# Designing a minibinder for a DUF3906 family protein

The target is a DUF3906 family protein from Bacillota.

Target sequence: MRRIQFACLEQTIHFTMKEDIPHDEAQHYLRLEVEEYKNRMQAKRVKHRVLEEIEQPDGTILLKIKKQYNAYPCGTYLED

Starting binder sequence: GNIISLTIKKATAVIDDGDIRLVLEVQVGDQIITYVVDFFVDDDDEDDIRETINRIINDLIQDALEIKLQQQ

The predicted pose of the binder on its target:
Amino acid sequence: MRRIQFACLEQTIHFTMKEDIPHDEAQHYLRLEVEEYKNRMQAKRVKHRVLEEIEQPDGTILLKIKKQYNAYPCGTYLED
Amino acid sequence: GNIISLTIKKATAVIDDGDIRLVLEVQVGDQIITYVVDFFVDDDDEDDIRETINRIINDLIQDALEIKLQQQ
Repeated sequence: MRRIQFACLEQTIHFTMKEDIPHDEAQHYLRLEVEEYKNRMQAKRVKHRVLEEIEQPDGTILLKIKKQYNAYPCGTYLED
Repeated sequence: GNIISLTIKKATAVIDDGDIRLVLEVQVGDQIITYVVDFFVDDDDEDDIRETINRIINDLIQDALEIKLQQQ
């Protein structure tokens, strides 16, 4: 029997650019990759909130998301 | 084929009664993914808490692998 009453996951993903293509092209694919990851969460009906999406000076993207962990109730974690 | 390395850079748990904060930092290839899981358990049986933490760690490792594999 699972005893978790509430749970929330905060995930930070550092998307890095591909090295073997032009910089502008790599940035384009990186932005698409971030959008596709967010779209997959929406398609799977994962309750989530994007906290940060920051393009860094080196061209990489930091994505921070607070989301439901499995099917456990979030309580007020996502609404903060 | 290609080899995908996975390294657990950090795994810590802070337990305060039934409130647990688990921090897991996973490197998959050249990508770093950090997980912070806050959860509440209304039964503080130590063996159950340990088992729950281990299950969550395994789930997060699989999540990190899936993220890397879907980027190909």

All structures and outcomes here are computed rather than measured, so read every effect on binding as a prediction.

## The helix and the pairing strand

What do D48E and D59P do in the binder's helix, where D48 has no stable target contact and D59 hydrogen-bonds to target Y69?

The modelled interface deteriorates sharply, and the starting design remains the parent. E48 forms a salt bridge with target R3, but P59 only grazes Y69. Proline removes a hydrogen bond and can distort a helix, making it the likelier cause.

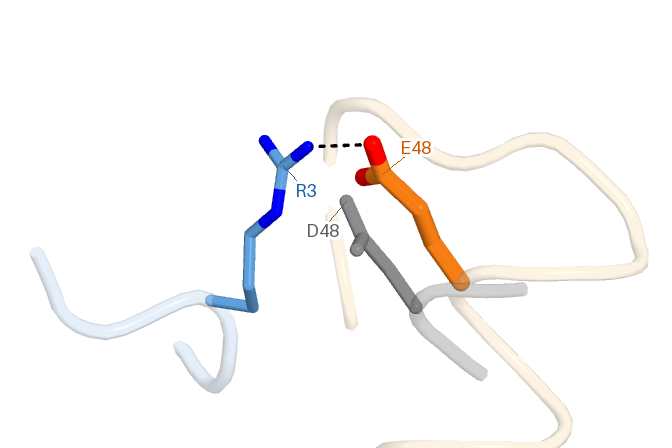
D48E beside target R3, with the old side chain gray, the new one orange and target residues blue. In every panel, a dashed line is a polar contact in that particular model; the discussion ignores those that don't recur across predictions.

How does Q71H fare at the helix's end, where glutamine rests against target E33 and hydrogen-bonds to it?

The calculation disfavors it. Histidine still lies against E33 but loses the hydrogen bond, perhaps because its rigid ring is harder to orient.

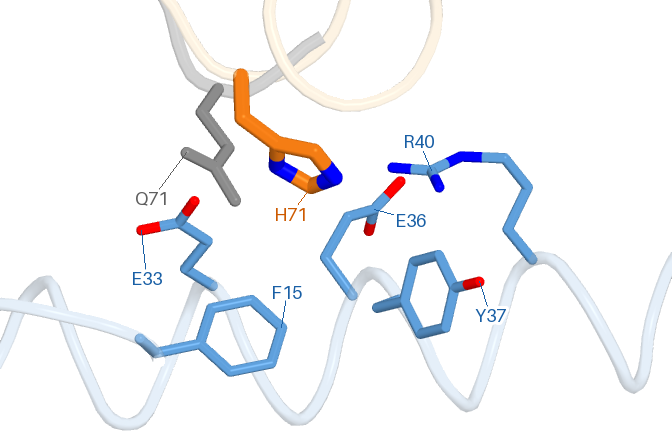
Q71H among target F15, E33, E36, Y37 and R40.

What if I33S, replacing a residue of the binder's third strand that packs against target I13, accompanies D48E at the unengaged helix position?

This design is inferior by the score. Serine only brushes target T12 and I13, and E48 finds no lasting partner. Losing hydrophobic cover over I13 is the probable cost.

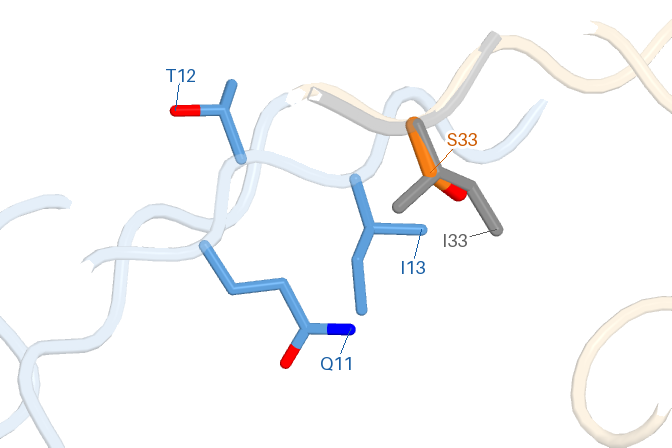
I33S near target Q11, T12 and I13.

Binder T34 pairs through its backbone with target T12, while F40 pairs with target Q5 and F6 and leans on Q5. What follows from T34I with F40L?

The modelled interface improves, and this design becomes the parent. The backbone bonds persist, and L40 packs against F6 as well as Q5. Leucine may fit more closely, and isoleucine suits a strand, but neither replacement can take sole credit.

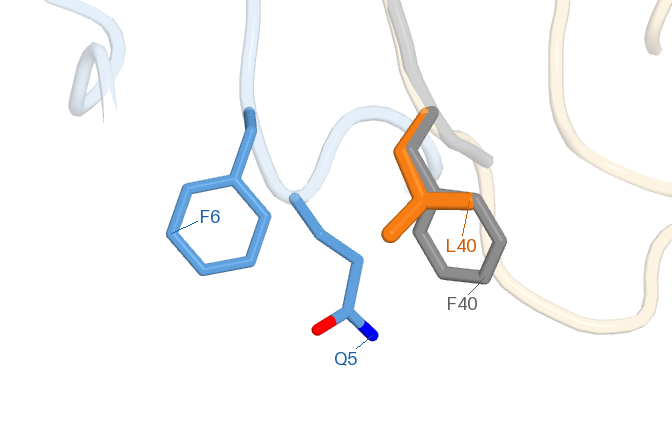
F40L beside target Q5 and F6.

What happens with D59T and L60K, at helix positions that respectively hydrogen-bond to target Y69 and touch target L9?

The design is strongly disfavored. T59 scarcely reaches Y69, K60 shifts from L9 to Y69, and binder I32 loses its backbone bond to target H14. A lost polar contact and a charge introduced beside a hydrophobic patch could both contribute.

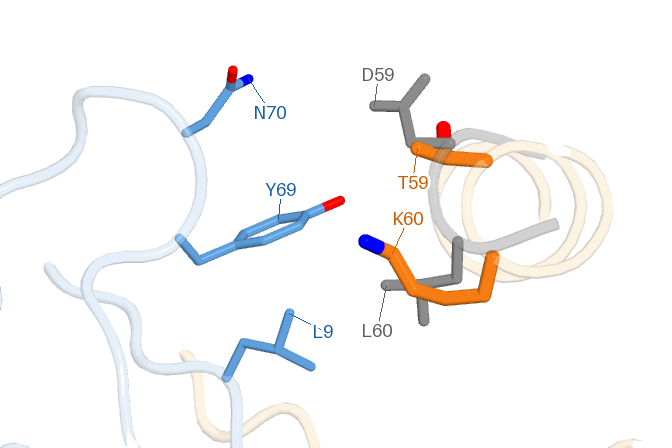
L60K and D59T with target L9, Y69 and N70.

How does Q71T compare with the parent, whose glutamine touches and hydrogen-bonds to target E33?

The two are about level by the score. Threonine keeps the packing without the hydrogen bond. That bond therefore seems dispensable, and its loss alone does not explain the histidine result.

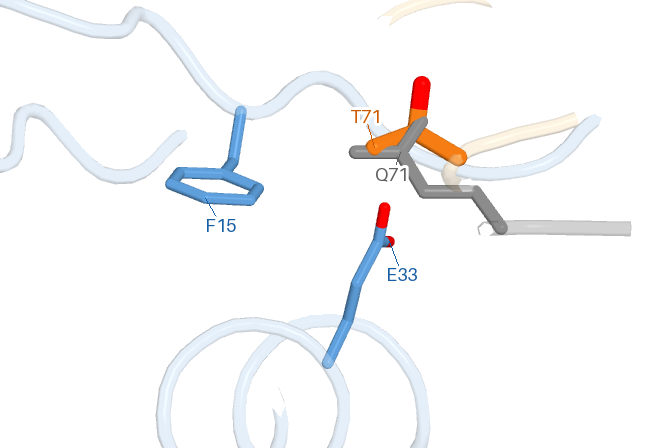
Q71T near target F15 and E33.

## The ends of the pairing strand

Binder Q31 hydrogen-bonds to the backbone of target H14, and L40 pairs with and packs against target Q5 and F6. What comes of Q31N with L40F?

The modelled interface deteriorates. The binder adopts a different pose, with N31 against target L9 and hydrogen-bonded to Q11, while F40 has no consistent partner. Phenylalanine supports the original pairing in the starting design, so its return is an incomplete explanation.

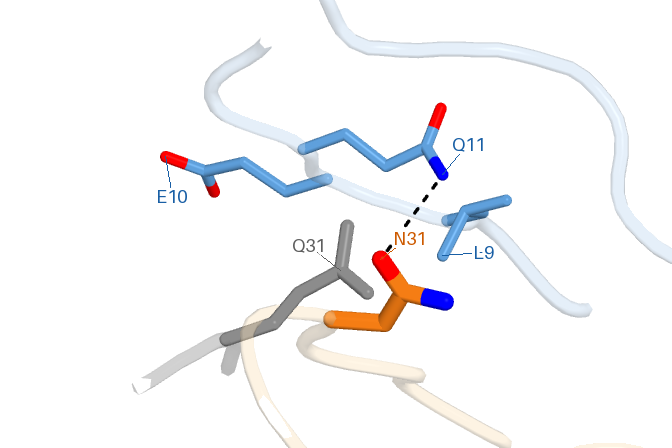
Q31N near target L9, E10 and Q11, with the old binder laid onto the new pose.

What about L40H with V41A, changing both the leucine on target Q5 and F6 and the valine on target I4?

By the score, the result is inferior to the parent. The binder again sits differently, with H40 just grazing target M1 and A41 disengaged. These neighboring hydrophobic side chains may help hold the strand in register.

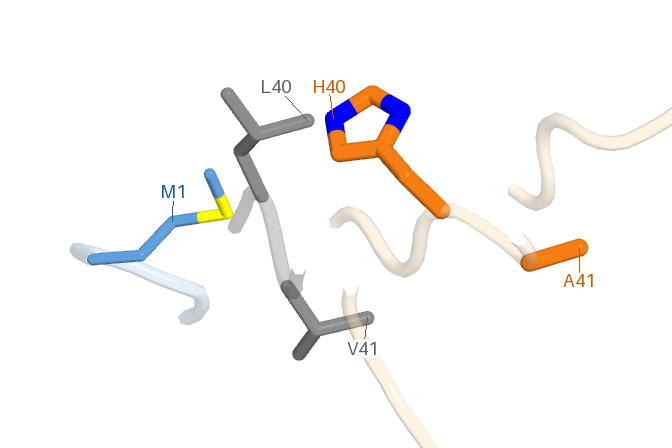
L40H and V41A near target M1, with the old binder laid onto the new pose.

And what does V41A do alone, shortening the side chain that meets target I4?

The calculation disfavors it heavily. The pose changes even with L40 present, and alanine makes no stable contact. Valine's branched side chain probably anchors this end of the strand, though the contacts do not explain why the double replacement suffers less.

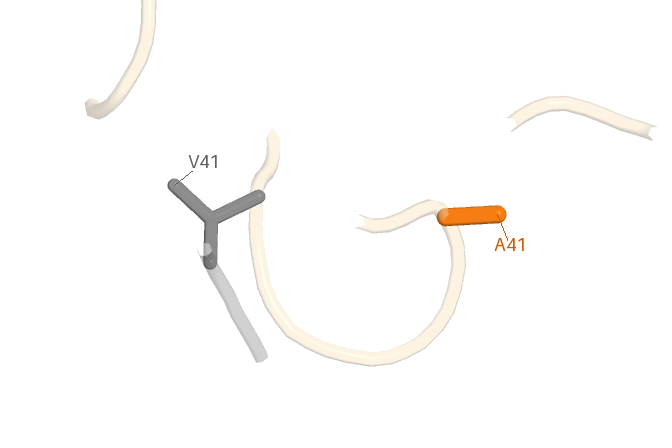
V41A with the old binder laid onto the new pose and no target residue close enough to draw.

## The middle of the strand and the adjoining helix

Binder Y35 lies against target L9 and Q11, and helix residue I56 against target Y69. What is the effect of Y35F with I56V?

The modelled interface is essentially as good as before, and the parent stays. Both new side chains keep those partners, suggesting that the tyrosine hydroxyl and isoleucine's extra carbon add little.

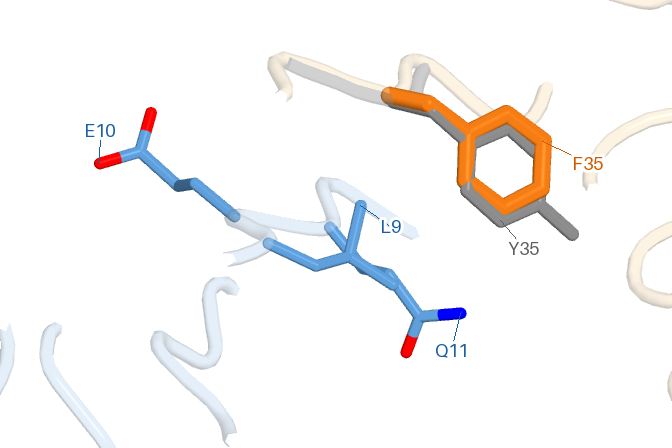
Y35F beside target L9, E10 and Q11.

How does V36R, at a position backbone-paired with target E10, fare alongside D48E, where aspartate has no regular partner?

The calculation shows no real preference, so neither replacement is kept. R36 retains the pairing and adds packing and a salt bridge with E10, while E48 stays unengaged. Water may compete with the new charge pair enough to cancel its benefit.

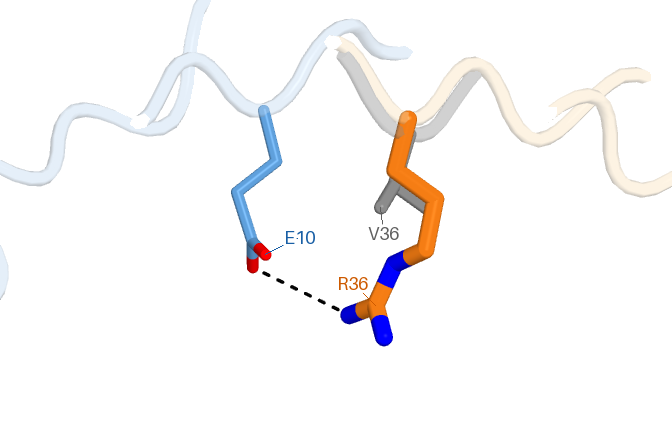
V36R beside target E10.

Binder V37 only skims target C8 and L9. What does V37L change?

This design is superior by the score and becomes the parent. Leucine settles against target C8, L9 and Y69. Its longer hydrophobic side chain apparently fills space that valine cannot reach, and here the gain belongs to a single replacement.

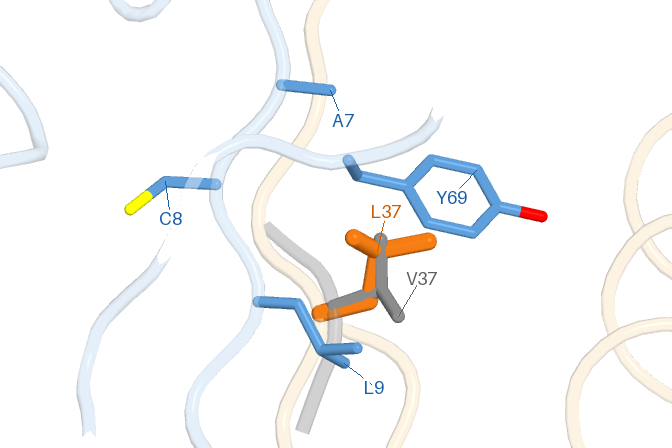
V37L among target A7, C8, L9 and Y69.

What results from D38H with R55E, given that D38 backbone-pairs with target C8 and touches Y77, while R55 in the helix brushes target M1, I4 and Y72?

The calculation favors the pair, and both carry forward in the new parent. H38 keeps the C8 bond and lies against target F6, while E55 has no persistent contact. Ring packing may help, as may a more negative binder near target R2 and R3, but the contributions cannot be separated.

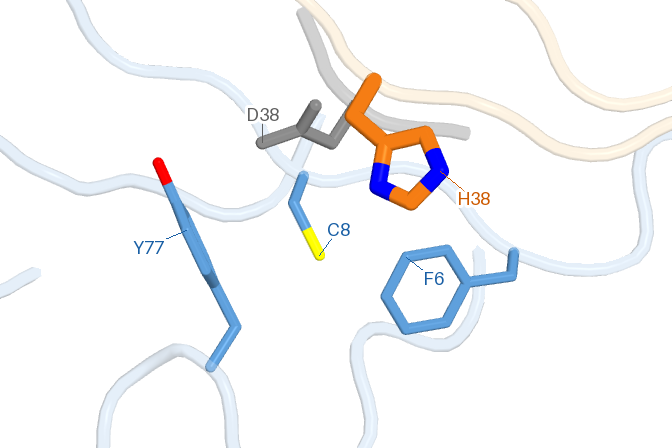
D38H with target F6, C8 and Y77.

## The rim and the center of the interface

Near the helix's end, binder I67 rests on target Y37. How does I67K turn out?

The modelled interface deteriorates. Lysine reaches target I13 and Y37 but comes close to the target's own K67, and binder Q31 and I33 lose their packing on I13. Repulsion between the positive charges is a plausible cause.

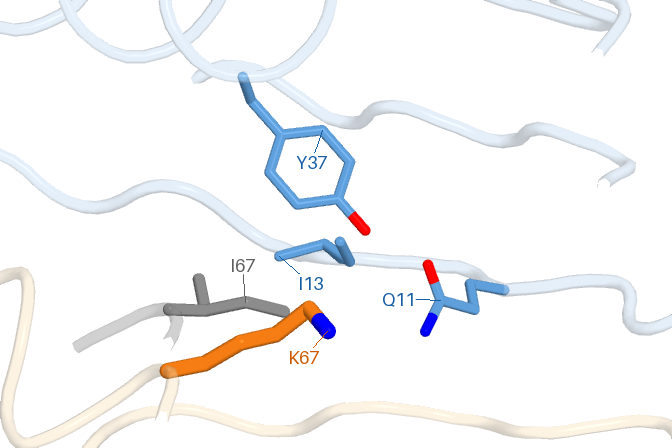
I67K among target Q11, I13 and Y37.

In this parent, loop residue D30 hydrogen-bonds to target T16, and D48 forms a salt bridge with target R2. What do D30Q and D48W bring?

The design roughly ties with the parent and is not retained. Q30 hardly meets target E19, while W48 lies against target R3. New packing may offset the lost polar contacts, or those contacts may matter little.

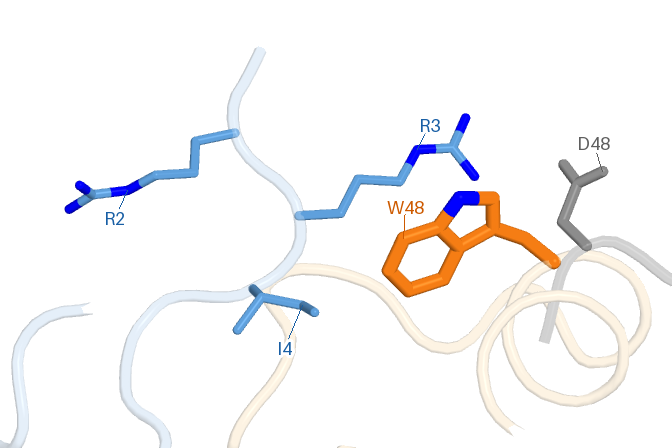
D48W near target R2, R3 and I4.

What happens with I34V, where the binder's isoleucine pairs through its backbone with target T12?

Little changes by the score, and the parent keeps I34. Valine preserves the backbone bond, probably because either beta-branched residue supports the strand.

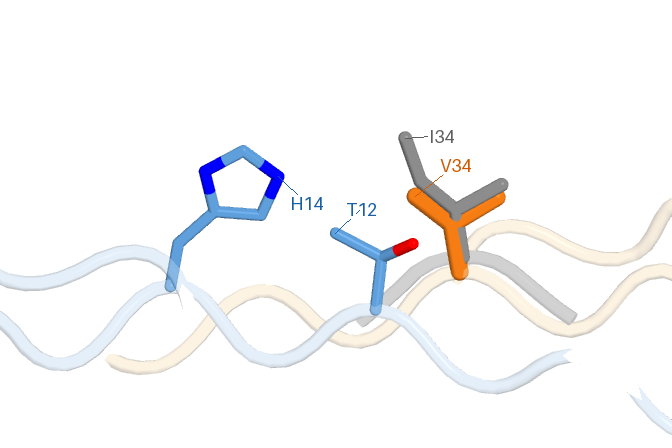
I34V beside target T12 and H14.

Binder L37 contacts target L9 and Y69, while helix residue T52 grazes target R2 and I4. Where does L37V with T52V lead?

The calculation disfavors this design. V52 gains packing against I4, but V37 only skims target C8 and L9 and no longer reaches Y69. Given the earlier gain from V37L alone, shortening position 37 is the likely cause.

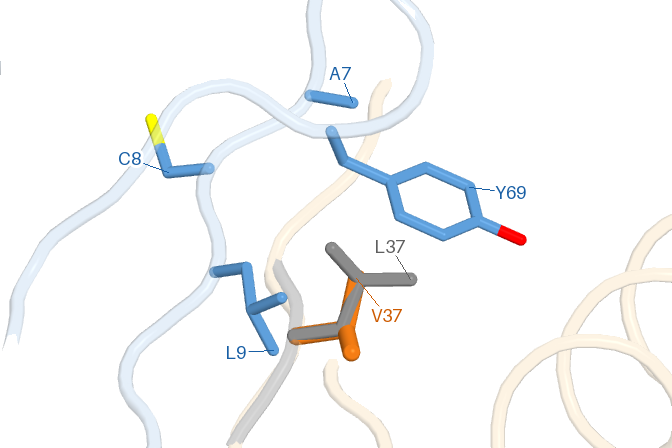
L37V among target A7, C8, L9 and Y69.

## The whole interface

The best design carries T34I, V37L, D38H, F40L and R55E. It is far superior to the start by the score, and its interface is predicted with confidence.

Final binder sequence: GNIISLTIKKATAVIDDGDIRLVLEVQVGDQIIIYVLHFLVDDDDEDDIRETINEIINDLIQDALEIKLQQQ

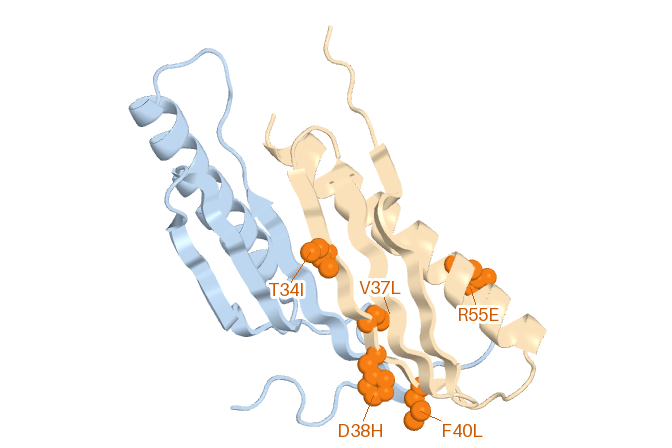
The final complex, with the target pale blue, the binder pale orange and side chains that differ from the start as orange spheres.

What does this target want from a binder?

The predictions favor a strand whose positions 32, 34, 36, 38 and 40 pair with the target backbone from H14 to Q5, supported by hydrophobic side chains. The clearest preferences are leucine over valine at binder position 37, reaching target L9 and Y69, and valine over alanine at 41, against target I4. Paired replacements also point to isoleucine at 33, leucine at 40, and histidine at 38 together with glutamate at 55. Position 35 accepts tyrosine or phenylalanine, and 34 accepts isoleucine or valine.

On the helix, the predictions favor keeping D59, which bonds to target Y69, along with L60, isoleucine at 67 against target Y37, and glutamine or threonine at 71. They argue against shrinking the hydrophobic residues at 33, 37 and 41, and against lysine at 67 or histidine at 71. Proline at 59 and lysine at 60 are suspect too, although neither is tested alone. An added salt bridge, such as the one to target E10, does not guarantee better predicted binding.